Scientist: This site mixes acidic and basic side chains with small hydrophobic patches. How does an antibody cover it without stranding a charge away from water?

Colleague: That is the problem posed by this ArnR1-like winged helix-turn-helix domain-containing protein from a Candidatus Bathyarchaeota archaeon. Every structure and binding verdict here comes from modeling, not measurement.

Scientist: The target sequence is: MVDGLAGKRRGRIEIMMDILDRASKGMNKTDIGYGANLNLNMVNGYLPLLMKRGLIVRVDGETGDIFRITQKGRKVLKNYREIEKIT

The starting antibody Fv is: VH: QVQLQQSGPEDVKPGASVKISCKASGYTFSTDTFVYNWVKQSPGKGLEWLAHIENPNSITYNPSLKSRATLTVDKSSSTVYLELRSLTSEDSSVYYCARLIVISGELVSKYWGQGTTVTVSS VL: DIVMTQTPSSLPVSLGDQASISCRSSQSLVDDDGDNYLEWYLQKPGQSPKLLIYKASNLLSGVPDRFSGSGSGTDFTLKISRVEAEDLGIYYCFQTYDDIRTFGAGTKLELK

Numbering runs sequentially along each chain. Antibody residues are called heavy or light, and all others belong to the target. What does the first step, heavy S58->G with heavy G105->L, do?

Colleague: It is computed to be unfavorable. Heavy S58 in CDR-H2 grazes target G54 and T70, and glycine keeps no steady contact. In CDR-H3, leucine only brushes K25 and G26, apparently adding bulk without useful packing. Either substitution could be responsible.

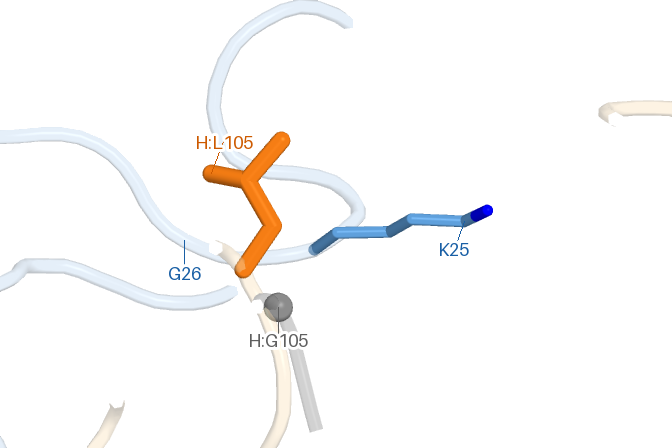
Heavy G105->L near target K25 and G26, with the old side chain gray, the new one orange and target residues blue. In every panel, a dashed line is a polar contact in that particular model; the text follows the consensus of the predictions, so the two can differ.

Scientist: What about heavy S30->R, in CDR-H1?

Colleague: Predicted binding is essentially unchanged. Serine hydrogen-bonds to target D65. Arginine makes a salt bridge there, extra packing and a backbone hydrogen bond to D60, but approaches the positive R58, while heavy T33 loses packing. These effects may cancel, and the baseline stays.

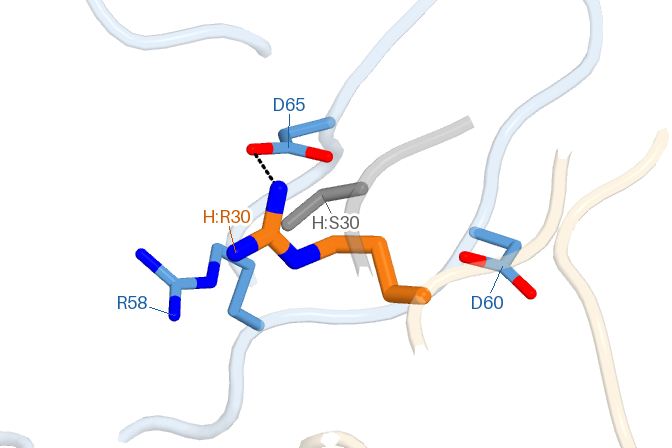
Heavy S30->R beside target R58, D60 and D65.

Scientist: And heavy R99->E with heavy I101->Q, in CDR-H3?

Colleague: A large predicted loss. In the baseline, the arginine pairs with target D60 and the isoleucine packs against it. The variant cannot be placed reliably, so charge repulsion and lost hydrophobic contact are only plausible explanations.

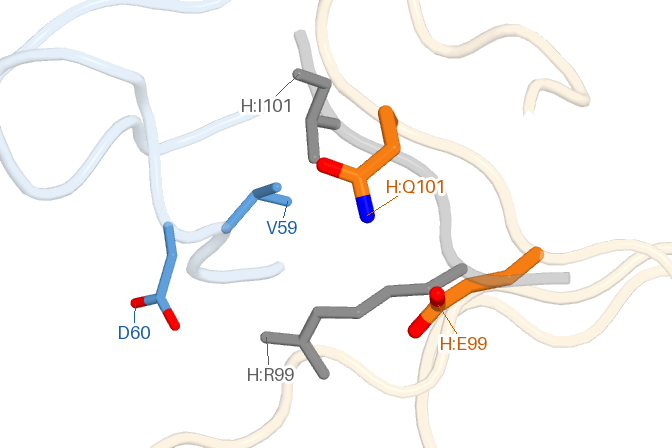
Heavy R99->E and I101->Q with target V59 and D60.

Scientist: How does heavy V35->M with heavy N55->I fare?

Colleague: It is a far poorer predicted binder, again without a trustworthy bound structure. Heavy V35 in CDR-H1 rests on target V59, while heavy N55 in CDR-H2 skims several residues around V57. The replacements may crowd this surface.

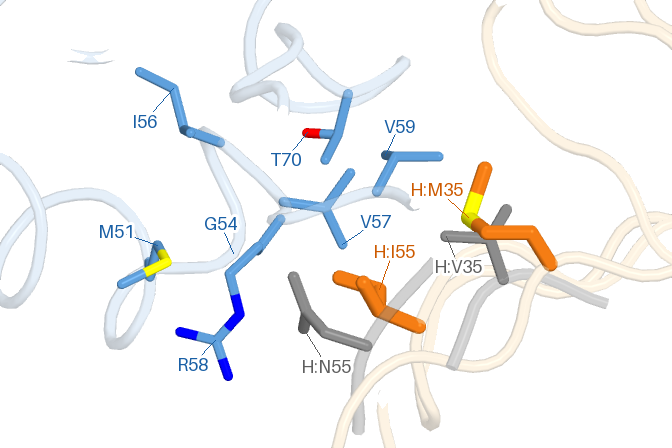
Heavy V35->M and N55->I with target M51, G54, I56 through V59, and T70.

Scientist: What happens with light Y97->L, in CDR-L3?

Colleague: That is expected to help, and it becomes the baseline. Tyrosine has no lasting target contact, whereas leucine makes a backbone hydrogen bond to Q71. Removing the ring perhaps lets the loop settle differently, outweighing the lost salt bridge between light D35 and target K25.

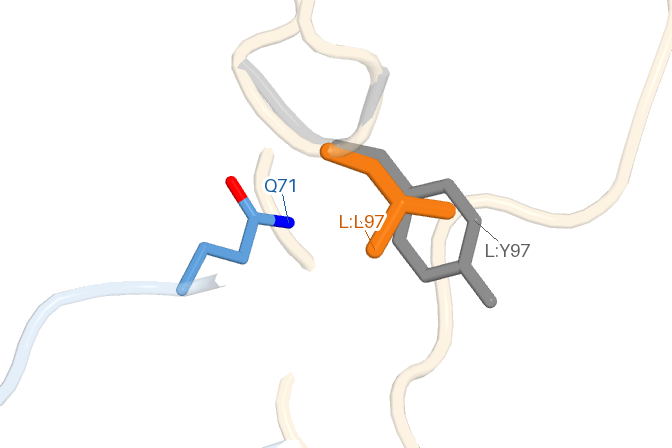
Light Y97->L at target Q71, with the old binder overlaid on the new pose.

Scientist: Take heavy I103->Y with heavy L107->E.

Colleague: This CDR-H3 pair is expected to hurt badly. The isoleucine only brushes target E62, but the leucine packs on V59, where a carboxylate would seem ill suited. With no dependable model of the complex, that remains conjecture.

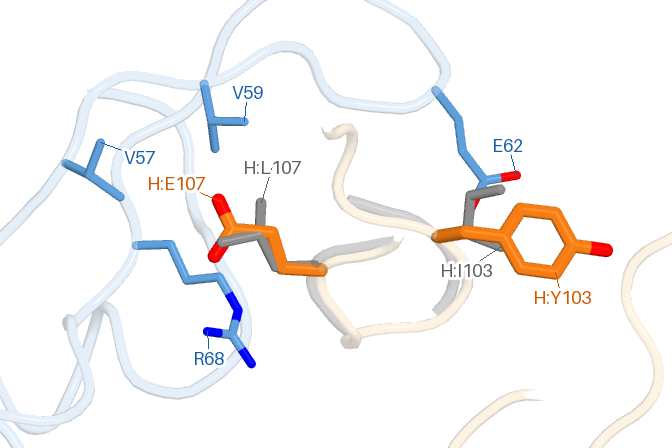
Heavy I103->Y and L107->E, overlaid on the earlier pose, with target V57, V59, E62 and R68.

Scientist: And heavy F29->Y with heavy S104->D?

Colleague: A predicted gain, and both carry forward. In CDR-H1, phenylalanine hardly reaches target D60; tyrosine makes a backbone hydrogen bond to it and lies against D60, T63, G64 and D65. Its hydroxyl may suit this polar turn. In CDR-H3, aspartate gives up serine's backbone hydrogen bond to E62. Heavy S30 and T33 gain hydrogen bonds involving backbone atoms, while heavy R99 loses its salt bridge. Tyrosine looks the likelier contributor, but is not isolated.

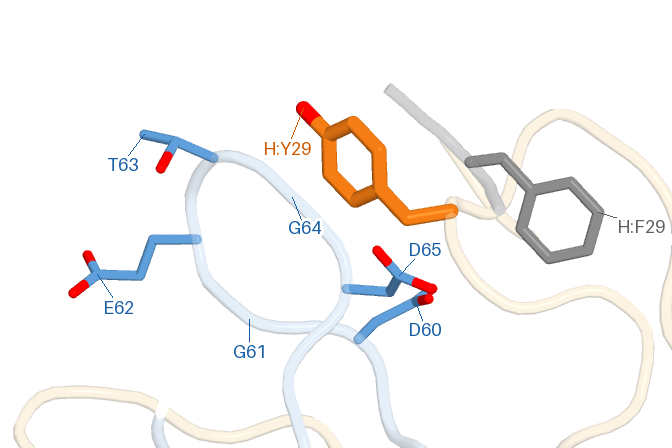
Heavy F29->Y against target D60 through D65.

Scientist: What of heavy E54->T with heavy T60->H, in CDR-H2?

Colleague: The pair is computed to be unfavorable. Both original residues hydrogen-bond to target Q71, the glutamate to its backbone. The shorter threonine packs on V57 instead, and histidine finds no steady partner. Heavy Y29 also loses contacts, and a salt bridge from heavy D32 to target R58 apparently cannot compensate.

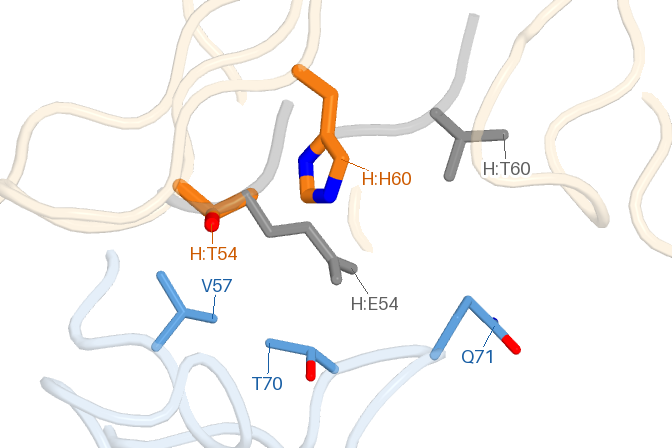
Heavy E54->T and T60->H with target V57, T70 and Q71.

Scientist: How about heavy S30->K?

Colleague: It gives a poorer predicted binder. Serine now makes a backbone hydrogen bond to target D60, but lysine holds no stable contact, and heavy Y29 also slips off D60. Since arginine was tolerated on an earlier baseline, the trouble may be loop placement rather than positive charge.

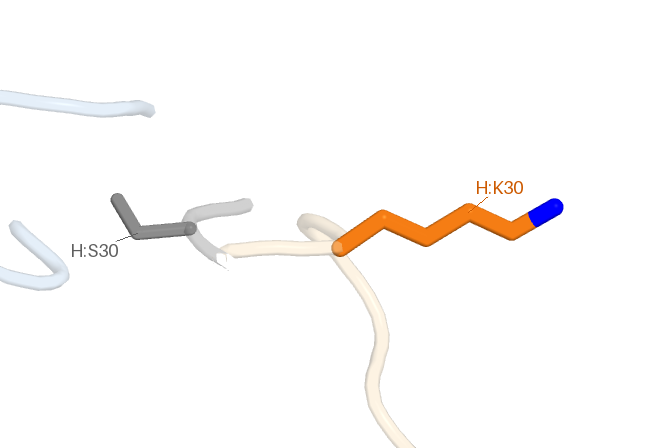
Heavy S30->K, with the old binder overlaid on the new pose and no target residue close enough to draw.

Scientist: And heavy S30->G with heavy S58->D?

Colleague: The result is a predicted loss. Glycine drops the hydrogen bond to target D60. Aspartate turns glancing contacts into hydrogen bonds with Q71 and K72, but heavy N57 loses its bond to the K52 backbone. The new bonds may not repay those losses and the cost of stripping water from a carboxylate.

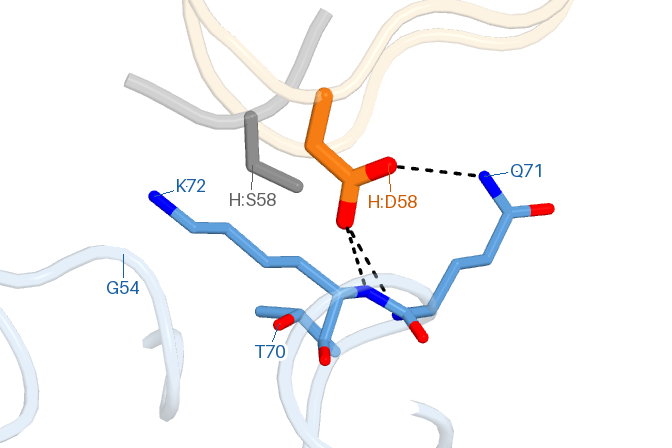
Heavy S58->D with target G54, T70, Q71 and K72.

Scientist: What follows from heavy T28->S with heavy E106->Q?

Colleague: A better predicted binder, which becomes the baseline. At heavy position 28 in CDR-H1, either residue just grazes target D60. In CDR-H3, glutamine surrenders glutamate's salt bridges to K25 and R68, while heavy S58 gains packing on T70. The contacts do not readily explain the gain, though light-chain aspartates may already satisfy K25.

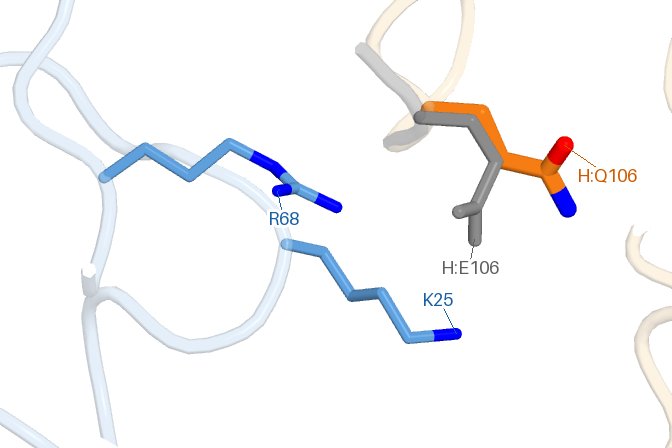
Heavy E106->Q near target K25 and R68.

Scientist: Consider heavy R99->Y with heavy I103->R.

Colleague: That is expected to hurt. Tyrosine hydrogen-bonds to target D60, where heavy R99 no longer has a steady contact. The new arginine keeps isoleucine's packing on E62 and adds a salt bridge. However, heavy D104 now sits near E62 too, and that repulsion may offset the additions.

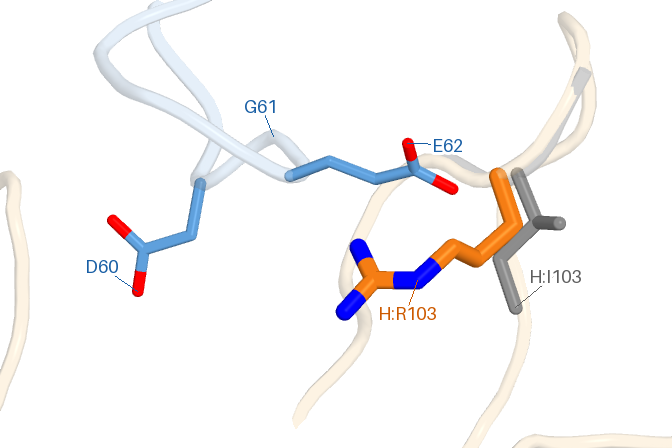
Heavy I103->R beside target D60, G61 and E62.

Scientist: What does heavy T33->V do in CDR-H1?

Colleague: It is computed to be unfavorable. Threonine hydrogen-bonds to the target R58 backbone and packs on V59. Valine is similar in shape but lacks the hydroxyl, and only packs on R58. Heavy Y29 loses its hold on D60 and T63, suggesting that the hydroxyl positions the loop. Salt bridges from heavy D32 and R99 do not rescue it.

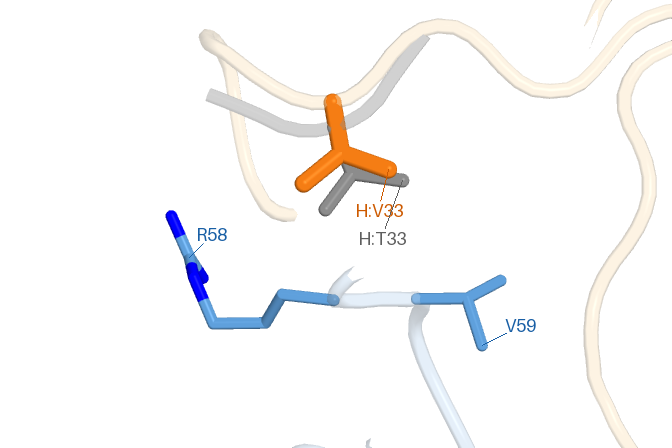
Heavy T33->V with target R58 and V59.

Scientist: And heavy S30->Y with heavy G105->A?

Colleague: Together they bring a predicted loss. Tyrosine keeps the bond to target D60, adds one to D65 and packs broadly, but seemingly at the expense of heavy Y29, which leaves D60 and T63. Alanine trades glycine's backbone hydrogen bond to R68 for packing on K25.

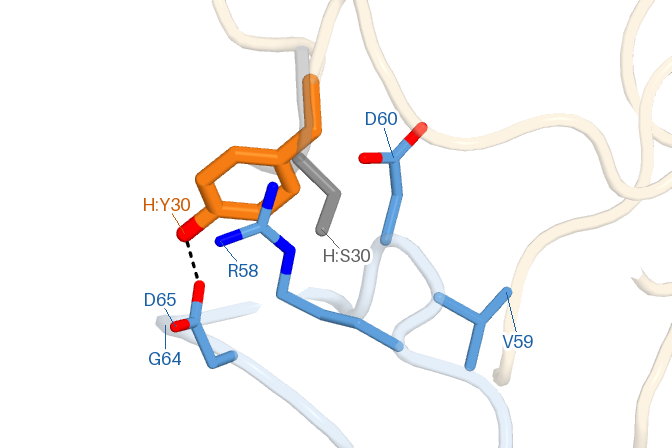
Heavy S30->Y with target R58, V59, D60, G64 and D65.

Scientist: What about light R101->K, in CDR-L3?

Colleague: The prediction hardly moves, so the baseline stands. Both basic side chains hydrogen-bond to target Q71, which may explain the tolerance, although light D99 loses its own bond to Q71.

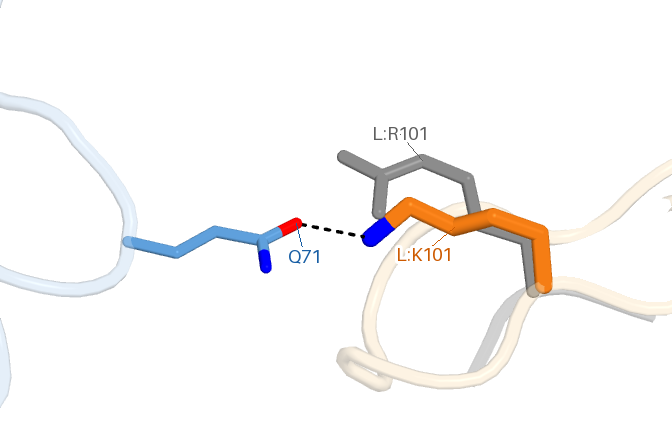
Light R101->K at target Q71.

Scientist: Which design is best overall?

Colleague: The one carrying light Y97->L and heavy T28->S, F29->Y, S104->D and E106->Q. It is a far better predicted binder than the start, with a confidently modeled interface.

Its sequence is: VH: QVQLQQSGPEDVKPGASVKISCKASGYSYSTDTFVYNWVKQSPGKGLEWLAHIENPNSITYNPSLKSRATLTVDKSSSTVYLELRSLTSEDSSVYYCARLIVIDGQLVSKYWGQGTTVTVSS VL: DIVMTQTPSSLPVSLGDQASISCRSSQSLVDDDGDNYLEWYLQKPGQSPKLLIYKASNLLSGVPDRFSGSGSGTDFTLKISRVEAEDLGIYYCFQTLDDIRTFGAGTKLELK

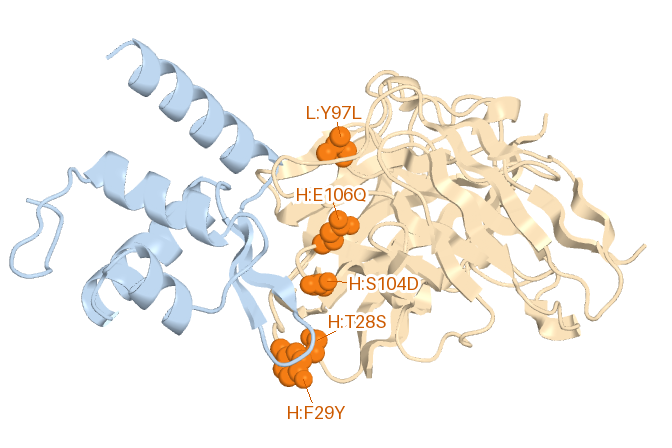
The final complex, with the target pale blue, the binder pale orange and side chains that differ from the start as orange spheres.

Scientist: So what does this target want from a binder?

Colleague: The predictions favor close cover of target R58 through I66: tyrosine at heavy 29, a small serine at heavy 30, and a hydroxyl at heavy 33. Aliphatic heavy V35, I101, V102, I103 and L107 supply packing, with heavy V102 also bonding to the D60 backbone and heavy G105 to R68.

Target Q71 takes hydrogen bonds from heavy E54 and T60 and from light D99 and R101, where lysine also serves. Light D31, D33 and D35 meet target K25, and light D99 meets K75. The predictions also prefer leucine to tyrosine at light 97.

They disfavor dislodging heavy Y29 or giving up the bonds to Q71 and, less certainly because the substitutions come in pairs, adding bulk at heavy 35 or 105 or an acid at heavy 99 or 107. An extra salt bridge is no guarantee of a predicted gain, especially when neighboring packing and backbone hydrogen bonds are lost.